# Side-chain swaps in a nanobody against a DUF2087 protein

The surface under study was a proline-containing loop and its flanking helices on a DUF2087 domain-containing protein from Pseudolysinimonas. A nanobody covered it with both CDR and framework residues. Every structure and ranking here came from computation, and none was checked by experiment.

Target sequence: MPVPDESVRRFLVRGEDTIDRYPRRQTDRRMLLQWIADRTFPPGEPALTESEVNGRLYRYSEDVAVLRRYLVDAGMLDRSSDGTAYRRILISVVE

Starting nanobody: QVQLQESGGGLVQPGGSLRLSCAASGSTLSLYVVGWYRQVPGKERELVATILSDGRTYFADSARGRFTISRGNAKNTVYLQMNNLKPEDTAVYYCWSTNQYRYSPPTWGQGTQVTVSS

Numbering is sequential along each chain and follows no antibody scheme. All swaps were in the nanobody. Each variant was built on and compared with the baseline, the best design up to that point.

## 1. W96→N + Y103→R

In CDR3, W96 lay against target G44, E45 and P46, and Y103 against target R87. The variant ranked far worse, with no reliable pose. Asparagine probably could not replace tryptophan's broad face on the loop, though an arginine near target R87 may also have been repelled.

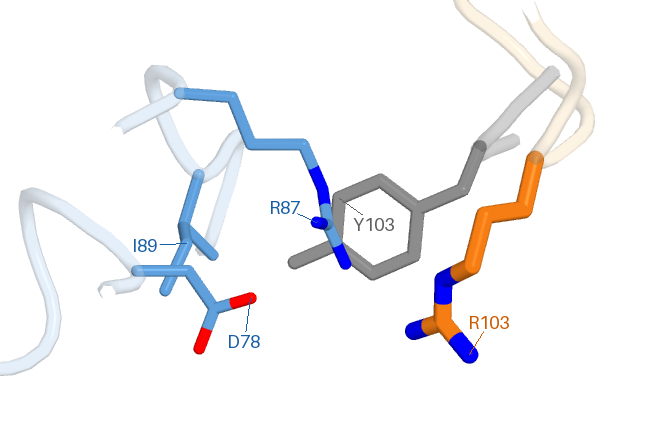
Y103→R overlaid on the baseline pose near target D78, R87 and I89, with the old side chain gray, the new one orange and target residues blue. Only one of the repeated predictions is pictured each time, with dashes for its possible hydrogen bonds; the description keeps to bonds found in a majority of the models.

## 2. L52→I + W96→N + T98→Q

L52 in CDR2 touched target P43, W96 covered the loop, and T98 in CDR3 hydrogen-bonded to the target G44 backbone. The modelled interaction got much weaker, and no dependable complex emerged. Suspicion again fell on W96→N, but the longer glutamine may also have overshot the backbone.

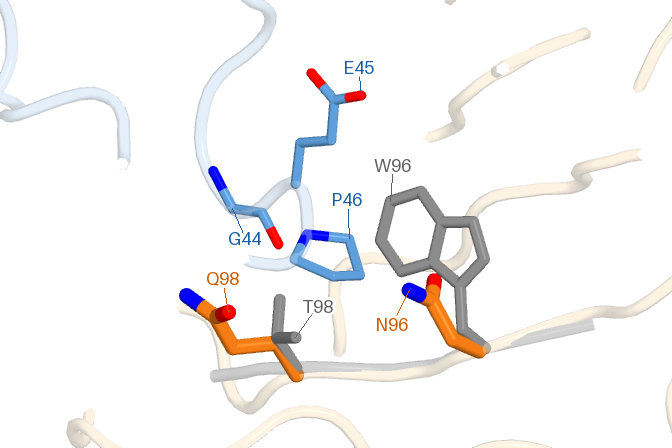
W96→N + T98→Q overlaid on the baseline pose at target G44, E45 and P46.

## 3. R56→S + Y101→V

The nanobody's R56, in CDR2, had no lasting contact, while Y101 in CDR3 rested on target V93. These swaps were predicted to weaken binding sharply, leaving the pose uncertain. So small a loss of contact hardly explained that.

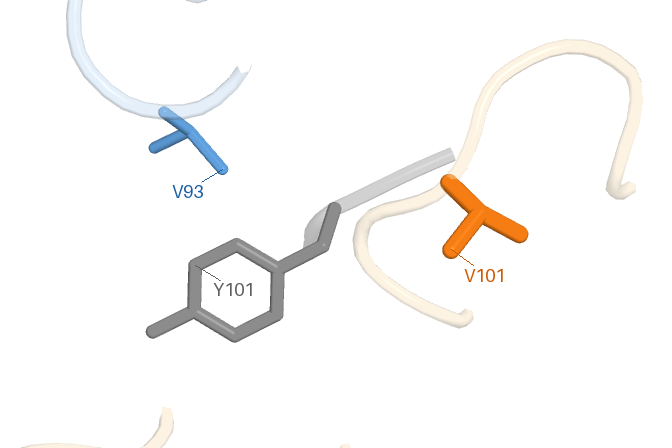
Y101→V overlaid on the baseline pose beside target V93.

## 4. L31→R + Q100→E + Y103→G

L31 in CDR1 had no stable partner. In CDR3, Q100 grazed target L90 and Y103 leaned on target R87. This variant ranked better and became the baseline. None of the new residues held a steady contact, so the gain had no direct explanation, but the tyrosine at 103 was evidently dispensable.

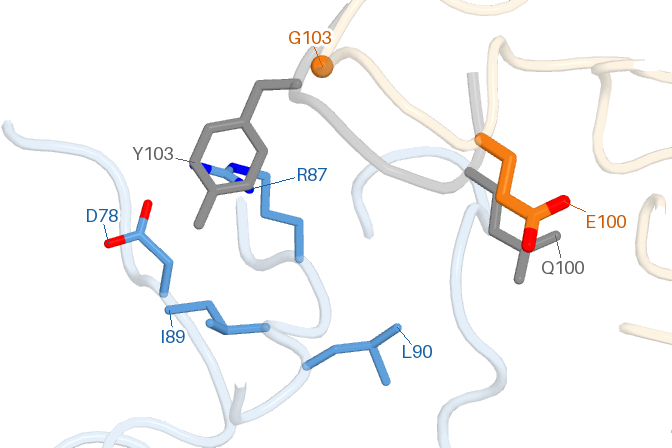
Y103→G + Q100→E with target D78, R87, I89 and L90.

## 5. T98→W + P106→R

T98 bonded to the target G44 backbone, and P106 in CDR3 sat against target P46. Predicted binding weakened greatly, and the nanobody could not be placed with confidence. Two bulky side chains probably crowded the loop, and the threonine hydroxyl was gone.

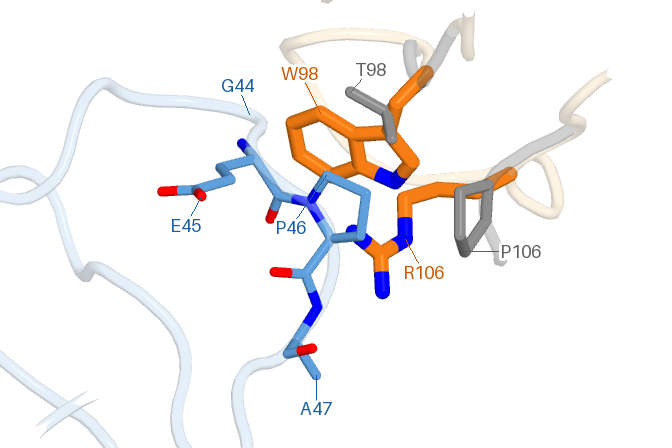
T98→W + P106→R overlaid on the baseline pose at target G44, E45, P46 and A47.

## 6. Y58→E + W96→Y + T98→H

In this baseline, Y58 of CDR2 hydrogen-bonded to the target R39 backbone and lay along target R39, T40 and P42. W96 and T98 held the loop as before. The ranking fell steeply, with no trustworthy pose. Glutamate offered neither a ring nor a hydrogen-bond donor, but with three contacting residues changed, none could be singled out.

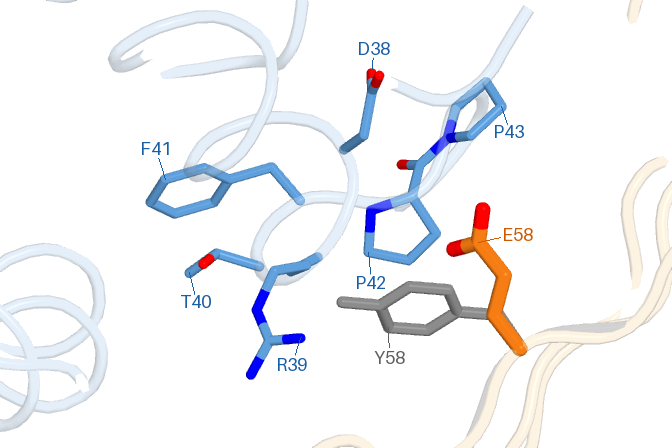
Y58→E overlaid on the baseline pose beside target D38 through P43.

## 7. T50→S + Y58→H

Both T50 and Y58, in CDR2, touched target P42, and Y58 also bonded to the target R39 backbone. The result was a much weaker modelled interaction and an unresolved pose. Losing a methyl group and shrinking the ring may have left the proline poorly covered.

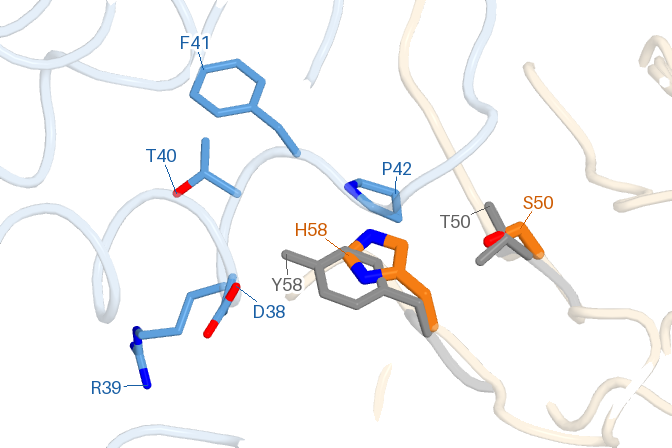
Y58→H + T50→S overlaid on the baseline pose beside target D38 through P42.

## 8. Y58→W + P106→A

Y58 spanned target R39, T40 and P42, while P106 met target P46. The pair was predicted to strengthen binding and was carried forward.

W58 kept the hydrogen bond to the target R39 backbone and still covered R39 and P42, though no longer T40. A106 still touched target P46. In the framework, R45 stopped packing against target E52, and L47 against target R56. The indole plausibly helped by combining a donor with a wider flat face, but its effect could not be separated from the alanine's.

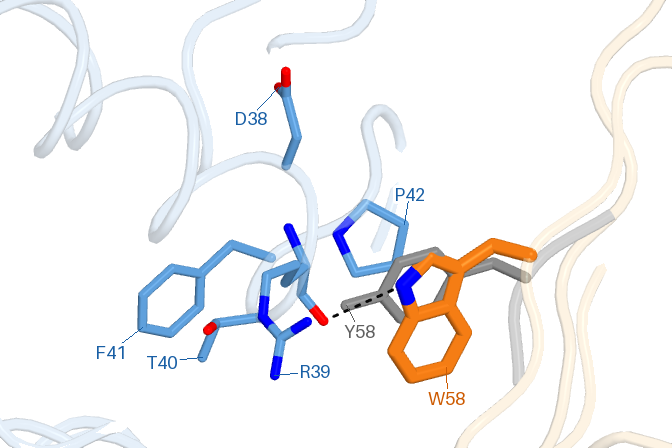
Y58→W beside target D38 through P42.

## 9. T50→S + R56→F

T50 rested on target P42, and the nanobody's R56 still lacked a regular partner. The variant ranked far below the baseline and gave no reliable complex. This second setback with T50→S suggested that the methyl group mattered, although it was never removed alone.

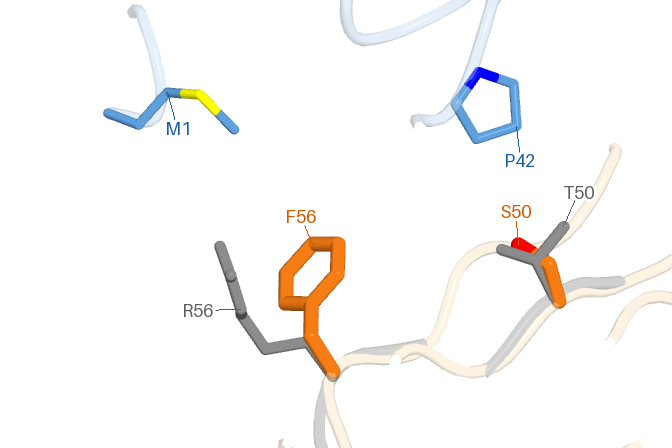
R56→F + T50→S overlaid on the baseline pose with target M1 and P42.

## 10. L52→V + Y101→G

By now L52 only brushed target P43, and Y101 had no steady contact. The modelled interaction weakened drastically, leaving no clear pose. Valine may have been too short to reach the proline, or glycine may have loosened CDR3; the contacts said little.

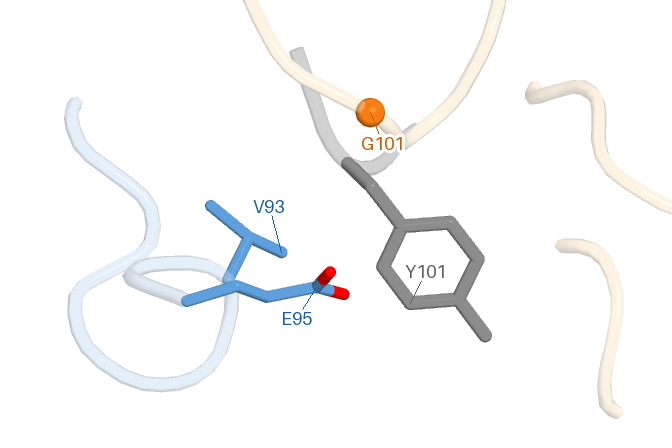
Y101→G overlaid on the baseline pose near target V93 and E95.

## 11. T98→F + E100→R

T98 both touched and hydrogen-bonded to target G44, while E100 skimmed target L90. A large loss of binding was predicted, and the placement was uncertain. Phenylalanine was bulky and could not make the hydrogen bond, a likely cause, though the charge reversal at 100 may have contributed.

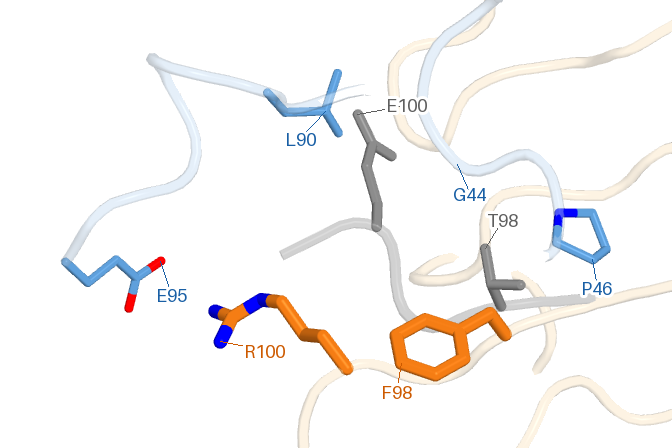
T98→F + E100→R overlaid on the baseline pose with target G44, P46, L90 and E95.

## 12. V33→G + W58→I

V33 in CDR1 lay against target G44, and W58 against target R39 and P42. This combination ranked much worse and found no convincing pose. Glycine presumably left a gap, while isoleucine lacked both the ring and the donor for the target R39 backbone.

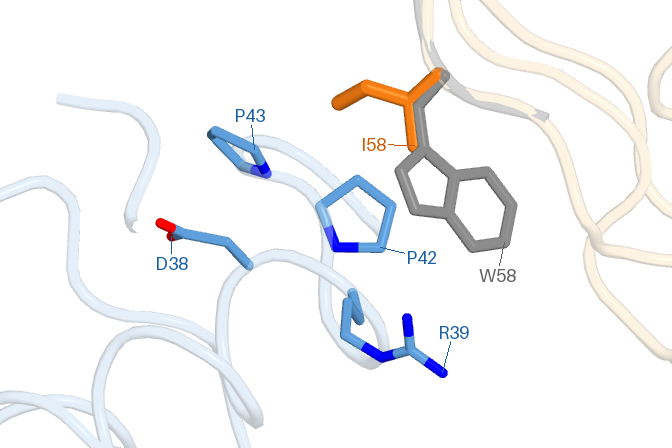
W58→I overlaid on the baseline pose at target D38, R39, P42 and P43.

## 13. L52→P + Y101→D

L52 lightly touched target P43, and Y101 had no fixed partner. Predicted binding became far weaker. The nanobody adopted a different pose, with P52 against target R59 and D101 near the like charge of target D5. Proline may have distorted CDR2, and the paired acids were probably unfavorable.

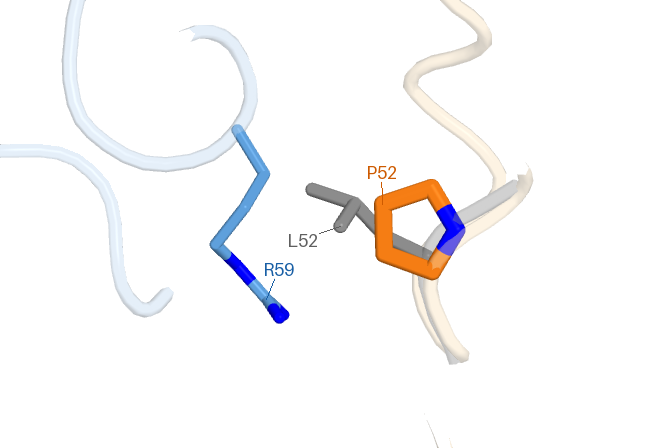
L52→P near target R59, with the old binder overlaid on the new pose.

## 14. R56→I + T98→V + G103→P

The nanobody's R56 made no steady contact, T98 bonded to target G44, and G103 grazed target R87. The variant ranked far worse. V98 lost the hydrogen bond and only skimmed target G44, I56 and P103 held no contacts, and framework L47 regained target R56. Since valine is about threonine's size, the result suggested a need for the hydroxyl, although the other swaps could have shared the blame.

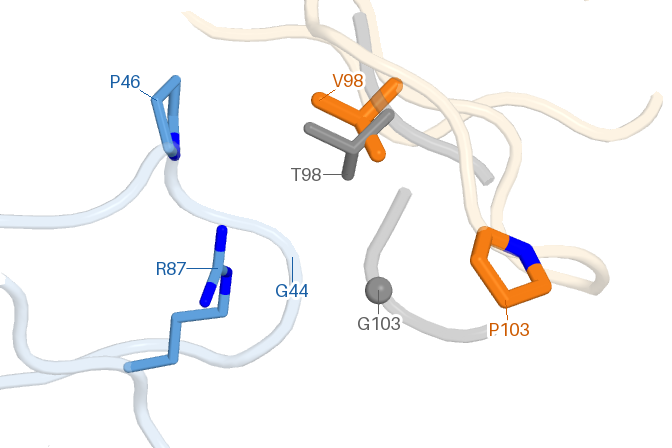
T98→V + G103→P with target G44, P46 and R87.

## 15. G103→L + A106→G

G103 was just within reach of target R87, and A106 sat on target P46. The modelled interaction got much weaker, and the pose shifted.

L103 made a backbone hydrogen bond to target D78 and nestled against target D78, R79, S80, A85 and R87. The nanobody's L52 gained packing on target P43 and L90, and its N99 a backbone hydrogen bond to target R87. However, G106 lost target P46, framework Y37 lost target E45, and framework E44 lost target S51. The new contacts apparently could not make up for the original ones.

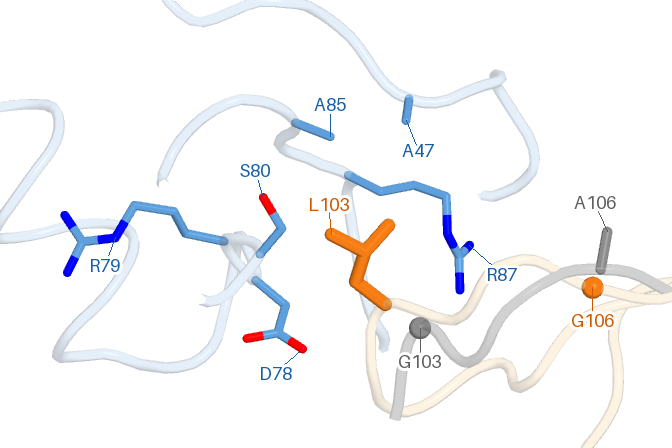
G103→L + A106→G with target A47, D78, R79, S80, A85 and R87, the old binder overlaid on the new pose.

## 16. N99→Y + Y101→N

Neither of these CDR3 residues had a steady hold on the target. The modelled interaction got stronger, making this the new baseline. Y99 made no lasting contact and N101 only brushed target L90. An effect on CDR3 shape was possible, but the contacts did not explain the gain.

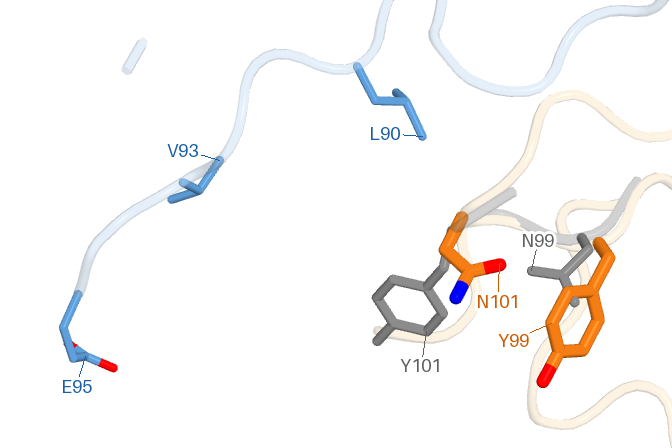
Y101→N + N99→Y near target L90, V93 and E95.

## 17. L52→V + W58→F

L52 rested on target P43, and W58 covered target R39 and P42 while bonding to the R39 backbone. The swaps were predicted to weaken binding greatly, and no reliable pose remained. Phenylalanine kept a ring but lacked the donor. L52→V had also appeared in variant 10, so either swap could have been responsible.

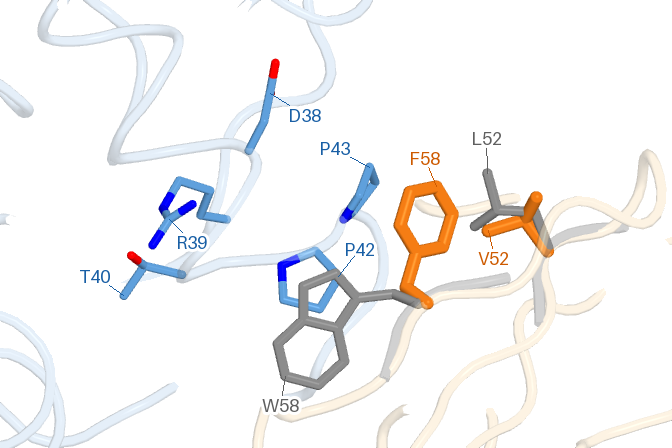
W58→F + L52→V overlaid on the baseline pose at target D38, R39, T40, P42 and P43.

## 18. W96→F + G103→N

W96 spanned target G44, E45 and P46, while G103 had no steady contact. The variant ranked worse. F96 kept target E45 and P46 but lost G44, N103 touched target R87, and framework Y37 gained a hydrogen bond to target R56. The smaller ring probably covered the loop less completely.

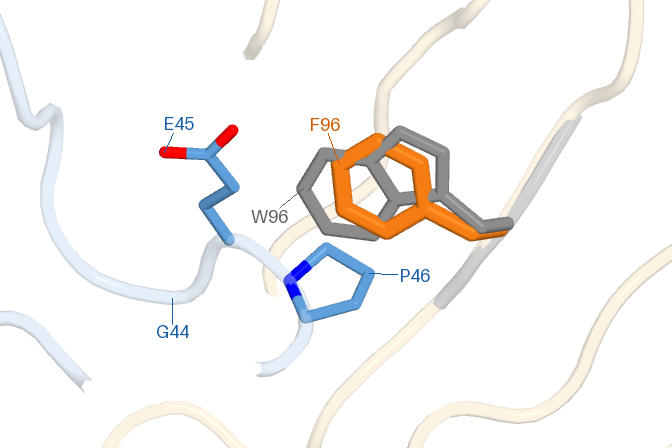
W96→F at target G44, E45 and P46.

## What the predictions favor

Variant 16 was the best design, ranking far better than the start with a confidently predicted interface. It carried L31→R + Y58→W + N99→Y + Q100→E + Y101→N + Y103→G + P106→A.

Final nanobody: QVQLQESGGGLVQPGGSLRLSCAASGSTLSRYVVGWYRQVPGKERELVATILSDGRTWFADSARGRFTISRGNAKNTVYLQMNNLKPEDTAVYYCWSTYENRGSPATWGQGTQVTVSS

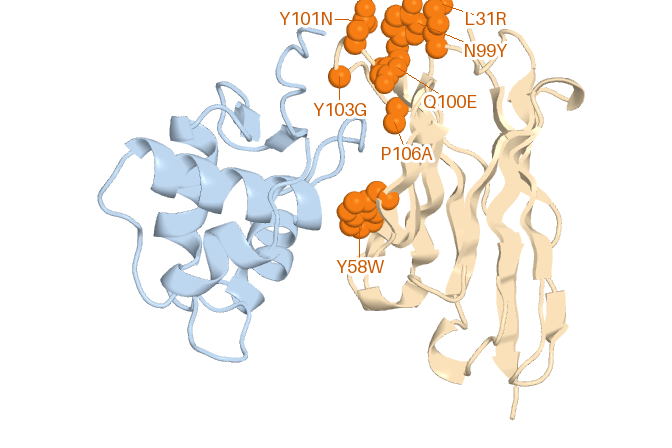
The final complex, with the target pale blue, the nanobody pale orange and side chains that differ from the start as orange spheres.

The predictions favored close coverage of the target's P42–P46 loop. On the nanobody, that meant tryptophan at 96 across the loop, a small hydroxyl-bearing threonine at 98 for the target G44 backbone, and a large aromatic donor, tryptophan or tyrosine, at 58 for the target R39 backbone. Nonpolar surface completed the fit: V33 on target G44, L47 and T50 on P42, L52 on P43, and A106 and W108 on P46.

Polar framework residues, never swapped, held the surroundings: Y37 bonded to target E45, E44 to target S51 and R45 to the target A47 backbone. Salt bridges joined R45 to target E52 and D61 to target R59.

Because swaps came in groups, these preferences remained inferences. The predictions argued against shrinking 33, 50, 52, 58 or 96, adding bulk or losing the hydroxyl at 98, and trading the loop and framework contacts for new ones around target R87.